# Mutating an antibody Fv against a Streptomyces acyl carrier protein

The target is an acyl carrier protein from Streptomyces.

Target sequence: MATTASHLIEILSHKFDLGDHITPTTPFTDLDLDSLVLVELAVILSRTYGVPVDESELAEAGTVDEVVALLATKRTAAA

Starting Fv, numbered sequentially along each chain: VH: EVQLVESGGGLVQPGGSLRLSCAASGFTISDSAFSWVRQAPGKGLEWVSVIFTSGNTAYADSVKGRFTISRHNSKNTLYLQMNSLRAEDTAVYYCARLQAPREVWGQGTTVTVSS VL: DIVMTQSPSFLSASVGDRVTITCRASQGIDIYLAWYQQKPGKAPKLLIYAASHLGSGVPSRFSGSGSGTEFTLTISSLQPEDFATYYCQQLQDNSAFTFGQGTKLEIK

Predicted structure:
Amino acid sequence: MATTASHLIEILSHKFDLGDHITPTTPFTDLDLDSLVLVELAVILSRTYGVPVDESELAEAGTVDEVVALLATKRTAAA
Amino acid sequence: EVQLVESGGGLVQPGGSLRLSCAASGFTISDSAFSWVRQAPGKGLEWVSVIFTSGNTAYADSVKGRFTISRHNSKNTLYLQMNSLRAEDTAVYYCARLQAPREVWGQGTTVTVSS
Amino acid sequence: DIVMTQSPSFLSASVGDRVTITCRASQGIDIYLAWYQQKPGKAPKLLIYAASHLGSGVPSRFSGSGSGTEFTLTISSLQPEDFATYYCQQLQDNSAFTFGQGTKLEIK
């Protein structure tokens, strides 16, 4: 779980260049994420974790912490 | 718009069989995991069975070998085949889509097993 | 199977009270715990998933905490519509997604 959160923060900080102060509870609204970044993030996460994730689910989640929880539930469904 | 509707409950003798249906609308059942959950009169919730997106299944020990969960994509419907029914299987049976944060539950269908 | 034990089984409280319900797992379940609310004659409604995350449309007065074996559901200021039975469910063990026995919350 901590590894998943660290991986997401790495993606947001470095691939999308959104800053070095991101925490698991930092609101995505504080990061100026647009819908295109969220769509691209959804593709990355779907491929990386082998579960279907879309932009609207990421927007509704709103923080790294919530995305980790969402991914956990999706991995349970895929068992 | 998204809905699950159970049907097929009724009165049945011990040792009999019933097939419960759970019809989905507003979404495609192949992309989600589903559970059957039952509740005996005046009692708590009891998990019965799950079917995962992989097609793998699991069952509570109390129903294993007697109940079978299945998915029929062409009808967008889940089934619970219940064989060798016993009085203790008497309950309201719910189907549910396992999809946080937005789970979907049906209204339940009542199964009564009595002589 | 993982046994889920709730306490208390029965709770009487007044509107405006802070209410805490606990759930203990017989072995570690990480964060794979959900809380449900059920009113008489109705299907259960998801309140909390992954131990601490609100289900869609769930009021912010509900919160969950815990990991491993000990979990709590808290209602910060009880409303008339919160009188119901509450269940926890573990989703760690893919062979059986067991529920707690329930906690009935009544108006004092």
């Amino acid at each position: 779980m901590a590894t998943t959160a660290s991986h997401l923060i790495e993606i947001l900080s470095h691939k999308f260049d959104l800053g070095d102060h991101i925490t698991p509870t930092t609101p995505f609204t504080d990061l100026d994420l647009d819908s295109l970044v969220l769509v691209e993030l959804a593709v990355i996460l779907s491929r990386t974790y082998g579960v279907p994730v879309d932009e609207s689910e990421l927007a509704e989640a709103g923080t790294v912490d919530e995305v980790v929880a969402l991914l956990a539930t999706k991995r349970t469904a895929a068992a | 718009e998204v809905q699950l509707v159970e049907s097929g409950g009724g009165l049945v003798q011990p040792g009999g069989s019933l097939r419960l249906s759970c019809a989905a609308s507003g979404f495609t059942i192949s992309d989600s995991a589903f559970s059957w959950v039952r509740q005996a009169p005046g009692k708590g919730l009891e998990w019965v069975s799950v079917i995962f997106t992989s097609g793998n299944t699991a069952y509570a020990d109390s129903v294993k070998g007697r109940f079978t969960i299945s998915r029929h994509n062409s009808k967008n419907t889940l089934y619970l085949q219940m064989n060798s029914l016993r009085a203790e299987d008497t309950a309201v049976y719910y189907c549910a889509r396992l999809q946080a944060p937005r789970e979907v539950w049906g209204q339940g269908t009542t199964v009564t097993v009595s002589s | 199977d993982i046994v889920m034990t709730q306490s208390p089984s029965f709770l009487s409280a007044s509107v405006g009270d802070r209410v805490t319900i606990t759930c203990r797992a017989s072995q570690g379940i990480d964060i794979y715990l959900a809380w449900y609310q059920q009113k008489p004659g109705k299907a259960p409604k998801l309140l909390i998933y992954a131990a601490s995350h609100l289900g869609s449309g769930v009021p912010s007065r509900f919160s969950g905490s815990g990991s491993g074996t000990e979990f709590t559901l808290t209602i910060s200021s009880l409303q008339p519509e919160d009188f119901a039975t509450y269940y926890c469910q573990q989703l760690q063990d893919n062979s059986a997604f067991t529920f707690g026995q329930g906690t009935k919350l009544e108006i004092k």

All structures and binding changes here are computed predictions, unconfirmed by measurement.

## 1. VL p.Asn94Arg

The binder is modified through VL p.Asn94Arg, and its predicted affinity rises. In CDR-L3, Asn94 rests against target Ala79. The longer arginine lies along target Arg75 and hydrogen-bonds to the target backbone at Arg75 and Ala78. Those bonds probably outweigh the cost of bringing positive charges together, although contacts also shift elsewhere. This candidate becomes the baseline.

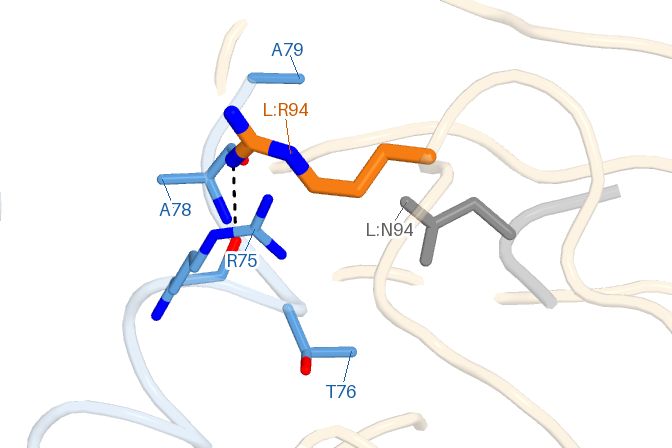
VL p.Asn94Arg beside target Arg75, Ala78 and Ala79, with the old side chain gray, the new one orange and the target blue. Here and below, any dashes link polar atoms that lie close in one sampled model; the text follows the consensus of the predictions, so the two can differ.

## 2. VH p.Phe52Trp + VL p.Tyr32Phe

In the prediction, VH p.Phe52Trp + VL p.Tyr32Phe appears highly detrimental to binding. VH Phe52, in CDR-H2, covers the target's Ala77–Ala79 tail, while VL Tyr32, in CDR-L1, meets target Ala72 and Arg75. The candidate cannot be placed reliably, and by itself does not separate the larger ring from the missing hydroxyl.

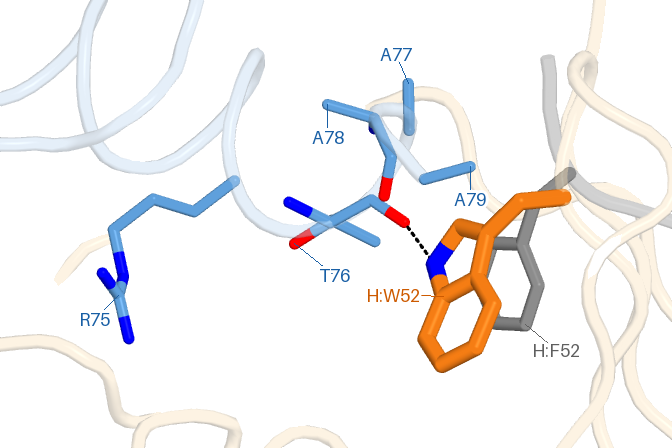
VH p.Phe52Trp with target residues Arg75 through Ala79.

## 3. VH p.Phe52Trp

For VH p.Phe52Trp alone, the model expects binding to fall sharply. Again no trustworthy complex emerges, so tryptophan is enough to cause a large loss. Its fused rings may be too bulky for the space beside the target's terminal alanines.

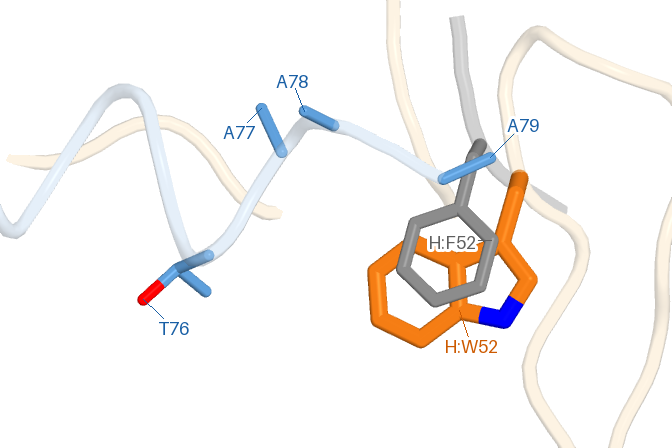
VH p.Phe52Trp with target residues Thr76 through Ala79.

## 4. VH p.Phe52Ile

If VH p.Phe52Ile is applied, predicted binding goes far down. Isoleucine is hydrophobic too, but replaces a flat ring with a smaller, branched group, and the binding geometry becomes uncertain. Shape seems to matter here as well as hydrophobicity.

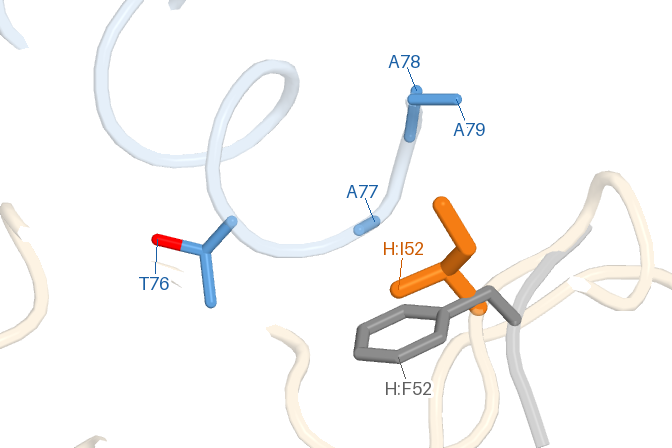
VH p.Phe52Ile near target Ala77, Ala78 and Ala79.

## 5. VL p.Leu91Ile + VL p.Phe97His

Under VL p.Leu91Ile + VL p.Phe97His, modelled affinity drops steeply. In the baseline's CDR-L3, the Leu91 backbone hydrogen-bonds to target Arg75, and Phe97 grazes target Thr76. Branching near the backbone or a more polar ring could unsettle the loop, but there is no dependable structure to check.

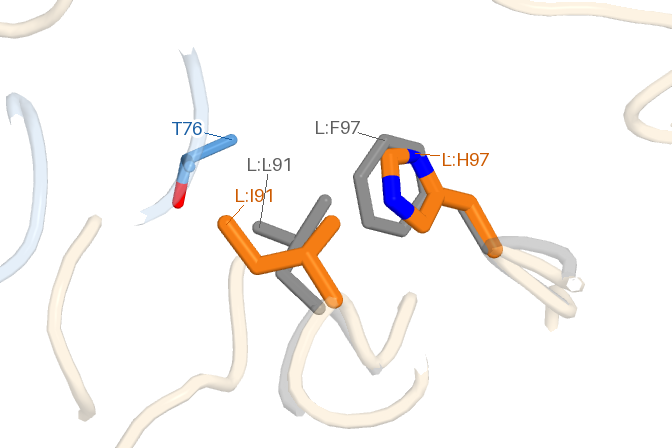
VL p.Leu91Ile + VL p.Phe97His laid onto the baseline's pose, near target Thr76.

## 6. VL p.Ala50His + VL p.Gln92Tyr

The computed binding change for VL p.Ala50His + VL p.Gln92Tyr is a large decrease. Ala50 of CDR-L2 sits against target Ala69, and Gln92 of CDR-L3 bonds through its backbone to target Arg75. Histidine might crowd the target helix, but the pose is unresolved and neither mutation is tested alone.

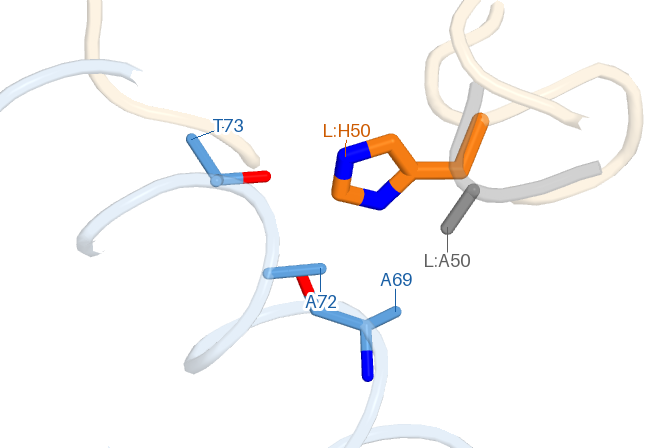
VL p.Ala50His beside target Ala69, Ala72 and Thr73.

## 7. VH p.Thr53Asp + VH p.Leu98Phe

The binder takes on VH p.Thr53Asp + VH p.Leu98Phe, and its expected affinity falls a long way. In CDR-H2, aspartate keeps the backbone-to-backbone bond with target Ala77 but loses threonine's side-chain bond to it. In CDR-H3, Leu98 brushes target Thr76 and Ala77, whereas phenylalanine brushes only Thr76. VH Phe52 also loses contact with target Ala77, so a looser hold on that residue may explain the loss.

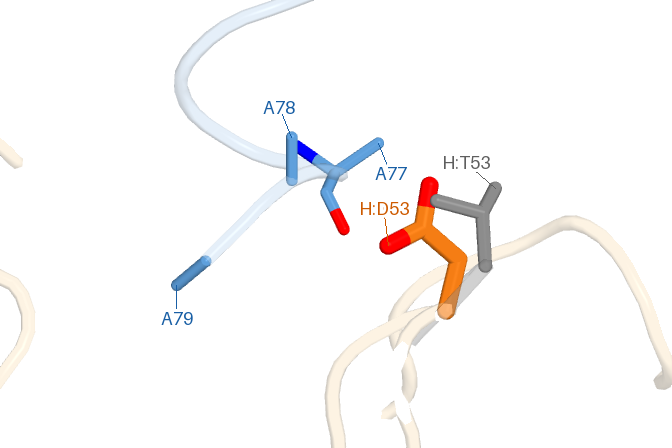
VH p.Thr53Asp beside target Ala77, Ala78 and Ala79.

## 8. VH p.Ala33Gly + VH p.Ala100Leu

VH p.Ala33Gly + VH p.Ala100Leu looks very damaging to predicted binding. Glycine removes the CDR-H1 methyl group that meets target Ala77, while leucine adds bulk where CDR-H3 lightly touches target Thr73. Lost packing and crowding are both plausible, but the model settles on no clear arrangement.

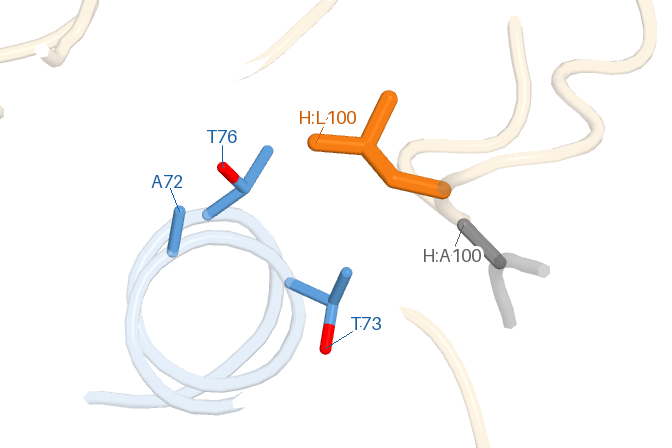
VH p.Ala100Leu near target Ala72, Thr73 and Thr76.

## 9. VH p.Phe52Tyr

For VH p.Phe52Tyr, the model expects much weaker binding. Tyrosine covers target Ala77 through Ala79 just as phenylalanine does, but neighbouring VH Thr53 loses its side-chain bond to the target Ala77 backbone. The added hydroxyl may disturb a close fit, though the contacts do not explain so large a drop.

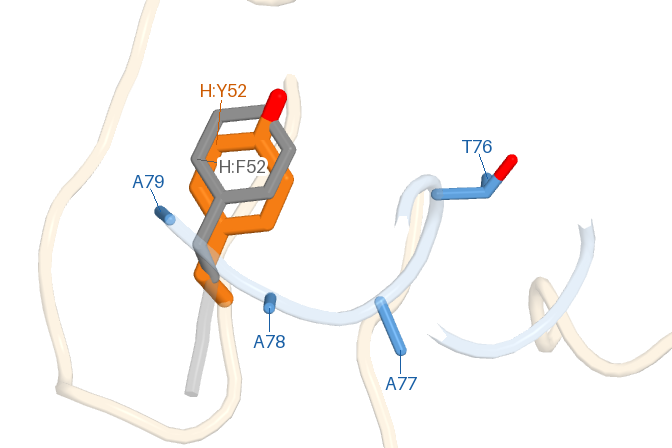
VH p.Phe52Tyr with target residues Thr76 through Ala79.

## 10. VH p.Ala100Asn + VL p.Tyr49Trp

If VH p.Ala100Asn + VL p.Tyr49Trp is introduced, computed binding declines severely. In the baseline, VH Ala100 skims target Thr73, and the framework residue VL Tyr49 skims target Glu66, Ala69 and Thr73. Both replacements are larger, and no convincing pose results. Light contact may not mean there is room to grow.

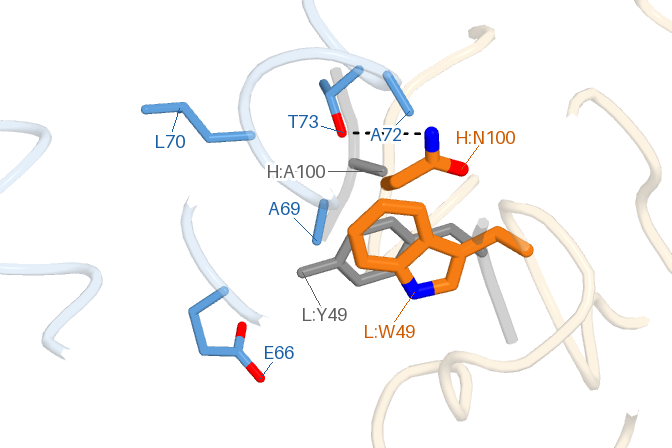
VH p.Ala100Asn + VL p.Tyr49Trp near target Glu66, Ala69 and Thr73.

## 11. VH p.Thr53Asn + VL p.Phe97Met

Under VH p.Thr53Asn + VL p.Phe97Met, predicted affinity is far lower. An amide replaces the hydroxyl that bonds to target Ala77, and a flexible chain replaces the ring beside target Thr76. The complex is too uncertain to reveal a cause. The baseline still carries only VL p.Asn94Arg.

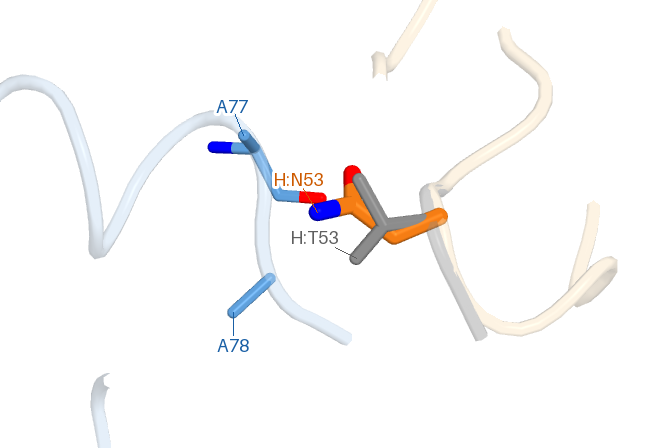
VH p.Thr53Asn beside target Ala77 and Ala78.

## 12. VH p.Gln99Ala

The predicted binding change for VH p.Gln99Ala is an increase. Gln99 in CDR-H3 has no consistent target contact, and alanine only just reaches target Thr73. Contacts explain little here; perhaps the smaller residue lets the loop settle more easily. The mutation joins the baseline.

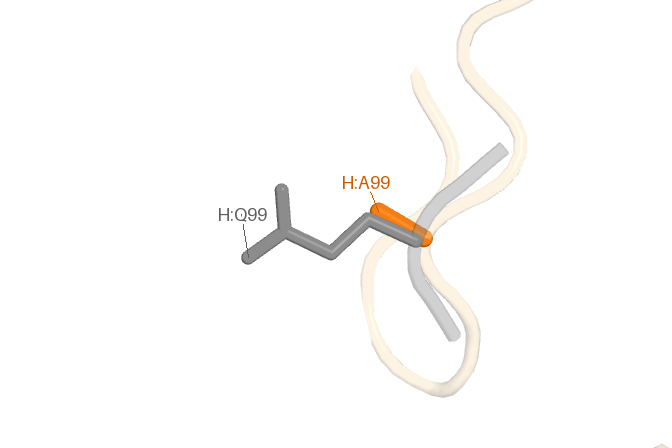
VH p.Gln99Ala, with no target residue close enough to draw.

## 13. VL p.His53Ile

The binder is altered by VL p.His53Ile, and its modelled affinity falls. His53 in CDR-L2 hydrogen-bonds to target Asp65 and leans on target Ala69. Isoleucine touches both, plus target Glu66, but its side chain cannot hydrogen-bond, which probably suits this acidic patch poorly. Elsewhere, a VL Gln92 bond to target Arg75 disappears. Gains that include a salt bridge from VH Arg102 to target Glu60 apparently do not compensate.

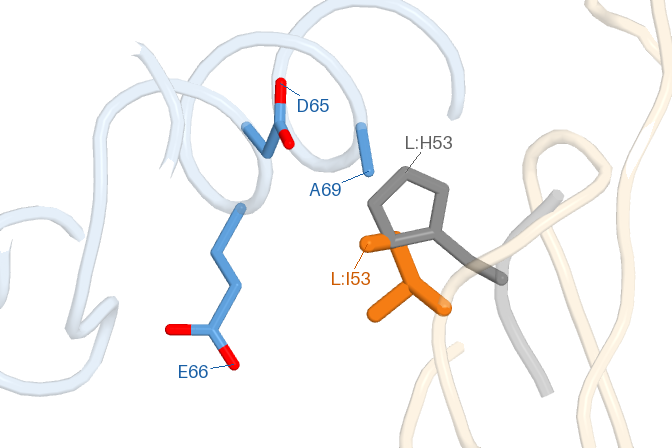
VL p.His53Ile beside target Asp65, Glu66 and Ala69.

## 14. VL p.Tyr32Asn

VL p.Tyr32Asn appears detrimental to computed binding. Tyrosine offers a broad surface to target Ala72 and Arg75, which the shorter asparagine hardly reaches. VL Tyr49 also loses its packing against target Ala69, and VL Gln92 loses a bond to target Arg75. The ring probably supports this part of the interface, and the baseline keeps it.

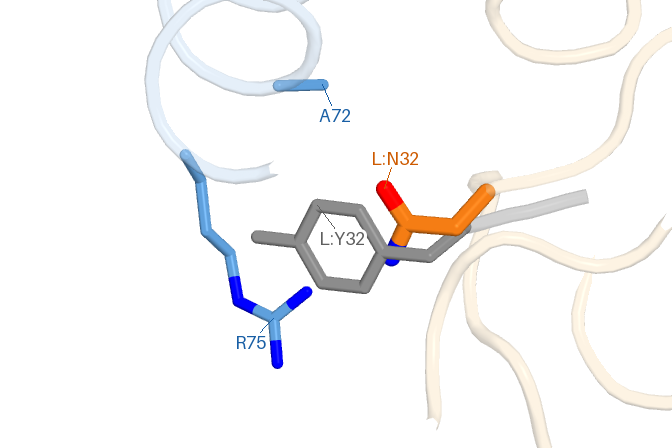
VL p.Tyr32Asn beside target Ala72 and Arg75.

## 15. VH p.Thr53Ile + VH p.Ser54Gly

For VH p.Thr53Ile + VH p.Ser54Gly, the model expects binding to rise. These CDR-H2 positions give up their hydroxyl bonds to the target backbone at Ala77 and Ala79. However, VH Ile53 stays packed against target Ala77, and its backbone now bonds to that of target Ala79 as well as Ala77. Glycine's flexibility may permit this pairing, though neither mutation is isolated.

Elsewhere, VL Phe97 settles against target Thr76, and the charges of VL Arg94 and target Arg75 move apart. VH Phe52 leaves target Ala79, and VL Gln92 loses a bond to target Arg75. Both mutations enter the baseline.

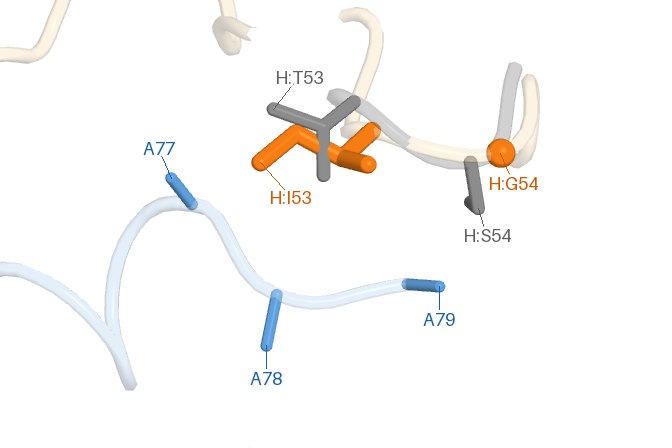
VH p.Thr53Ile + VH p.Ser54Gly beside target Ala77, Ala78 and Ala79.

## 16. VH p.Phe52Thr + VH p.Gly54Ser

If VH p.Phe52Thr + VH p.Gly54Ser is applied, expected binding drops greatly. Threonine removes the ring lying against target Ala77, while serine returns beside target Ala79. No reliable complex is found. The other substitutions at VH Phe52 make the lost ring the likelier cause, but serine may contribute.

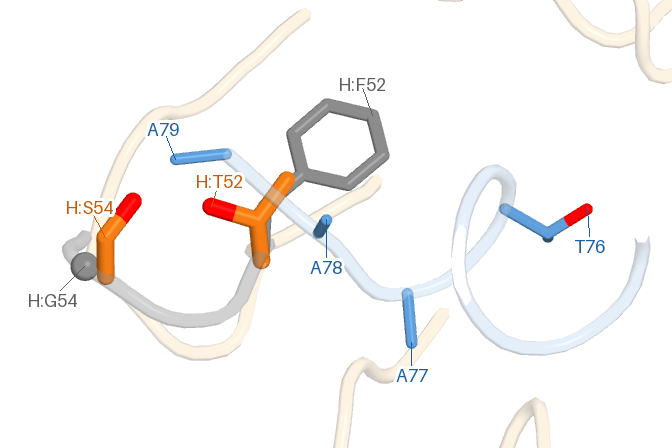
VH p.Phe52Thr + VH p.Gly54Ser with target residues Thr76 through Ala79.

## What this target wants

Candidate 15 is the best overall, combining VH p.Thr53Ile + VH p.Ser54Gly + VH p.Gln99Ala + VL p.Asn94Arg. It is predicted to bind far better than the starting Fv, with a confidently modelled interface.

Final sequence: VH: EVQLVESGGGLVQPGGSLRLSCAASGFTISDSAFSWVRQAPGKGLEWVSVIFIGGNTAYADSVKGRFTISRHNSKNTLYLQMNSLRAEDTAVYYCARLAAPREVWGQGTTVTVSS VL: DIVMTQSPSFLSASVGDRVTITCRASQGIDIYLAWYQQKPGKAPKLLIYAASHLGSGVPSRFSGSGSGTEFTLTISSLQPEDFATYYCQQLQDRSAFTFGQGTKLEIK

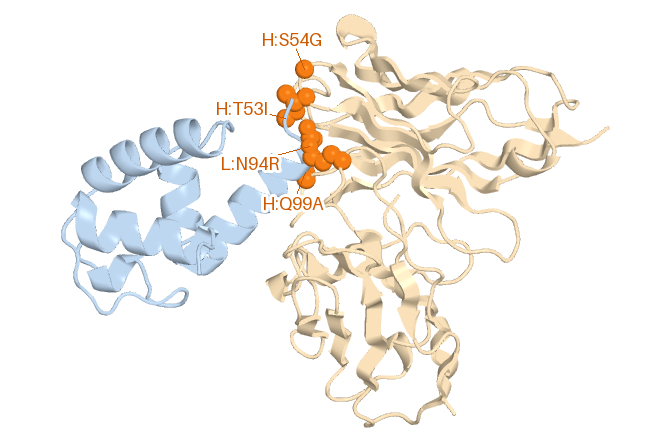
The final complex, with the target pale blue, the binder pale orange and side chains that differ from the start as orange spheres.

The predictions favor a binder that lies along the target's last helix and hydrogen-bonds to the backbone of its tail. Alanine side chains offer no polar groups, so these bonds go to the main chain, from a long donor at VL Arg94 and from the backbone of VH Ile53, with VH Gly54 alongside. VH Ala33 and Phe52 enclose target Ala77, while hydrophobic VH Leu98 and VL Phe97 meet target Thr76.

Along the helix, the predictions prefer aromatic VL Tyr32 against target Ala72 and Arg75, hydrogen-bonding VL His53 at target Asp65, and small VH Ala99 in CDR-H3. VL Tyr49 and Ala50 cover target Ala69. The backbones of VL Leu91 and Gln92 hold target Arg75, and that of VH Ala100 holds target Thr73.

They argue against replacing VH Phe52, even with another aromatic, shrinking VL Tyr32 or making VL His53 nonpolar. More tentatively, since the evidence comes from paired mutations, they disfavor extra bulk at VH Ala100, VL Tyr49 and VL Ala50, and aspartate or asparagine at VH position 53.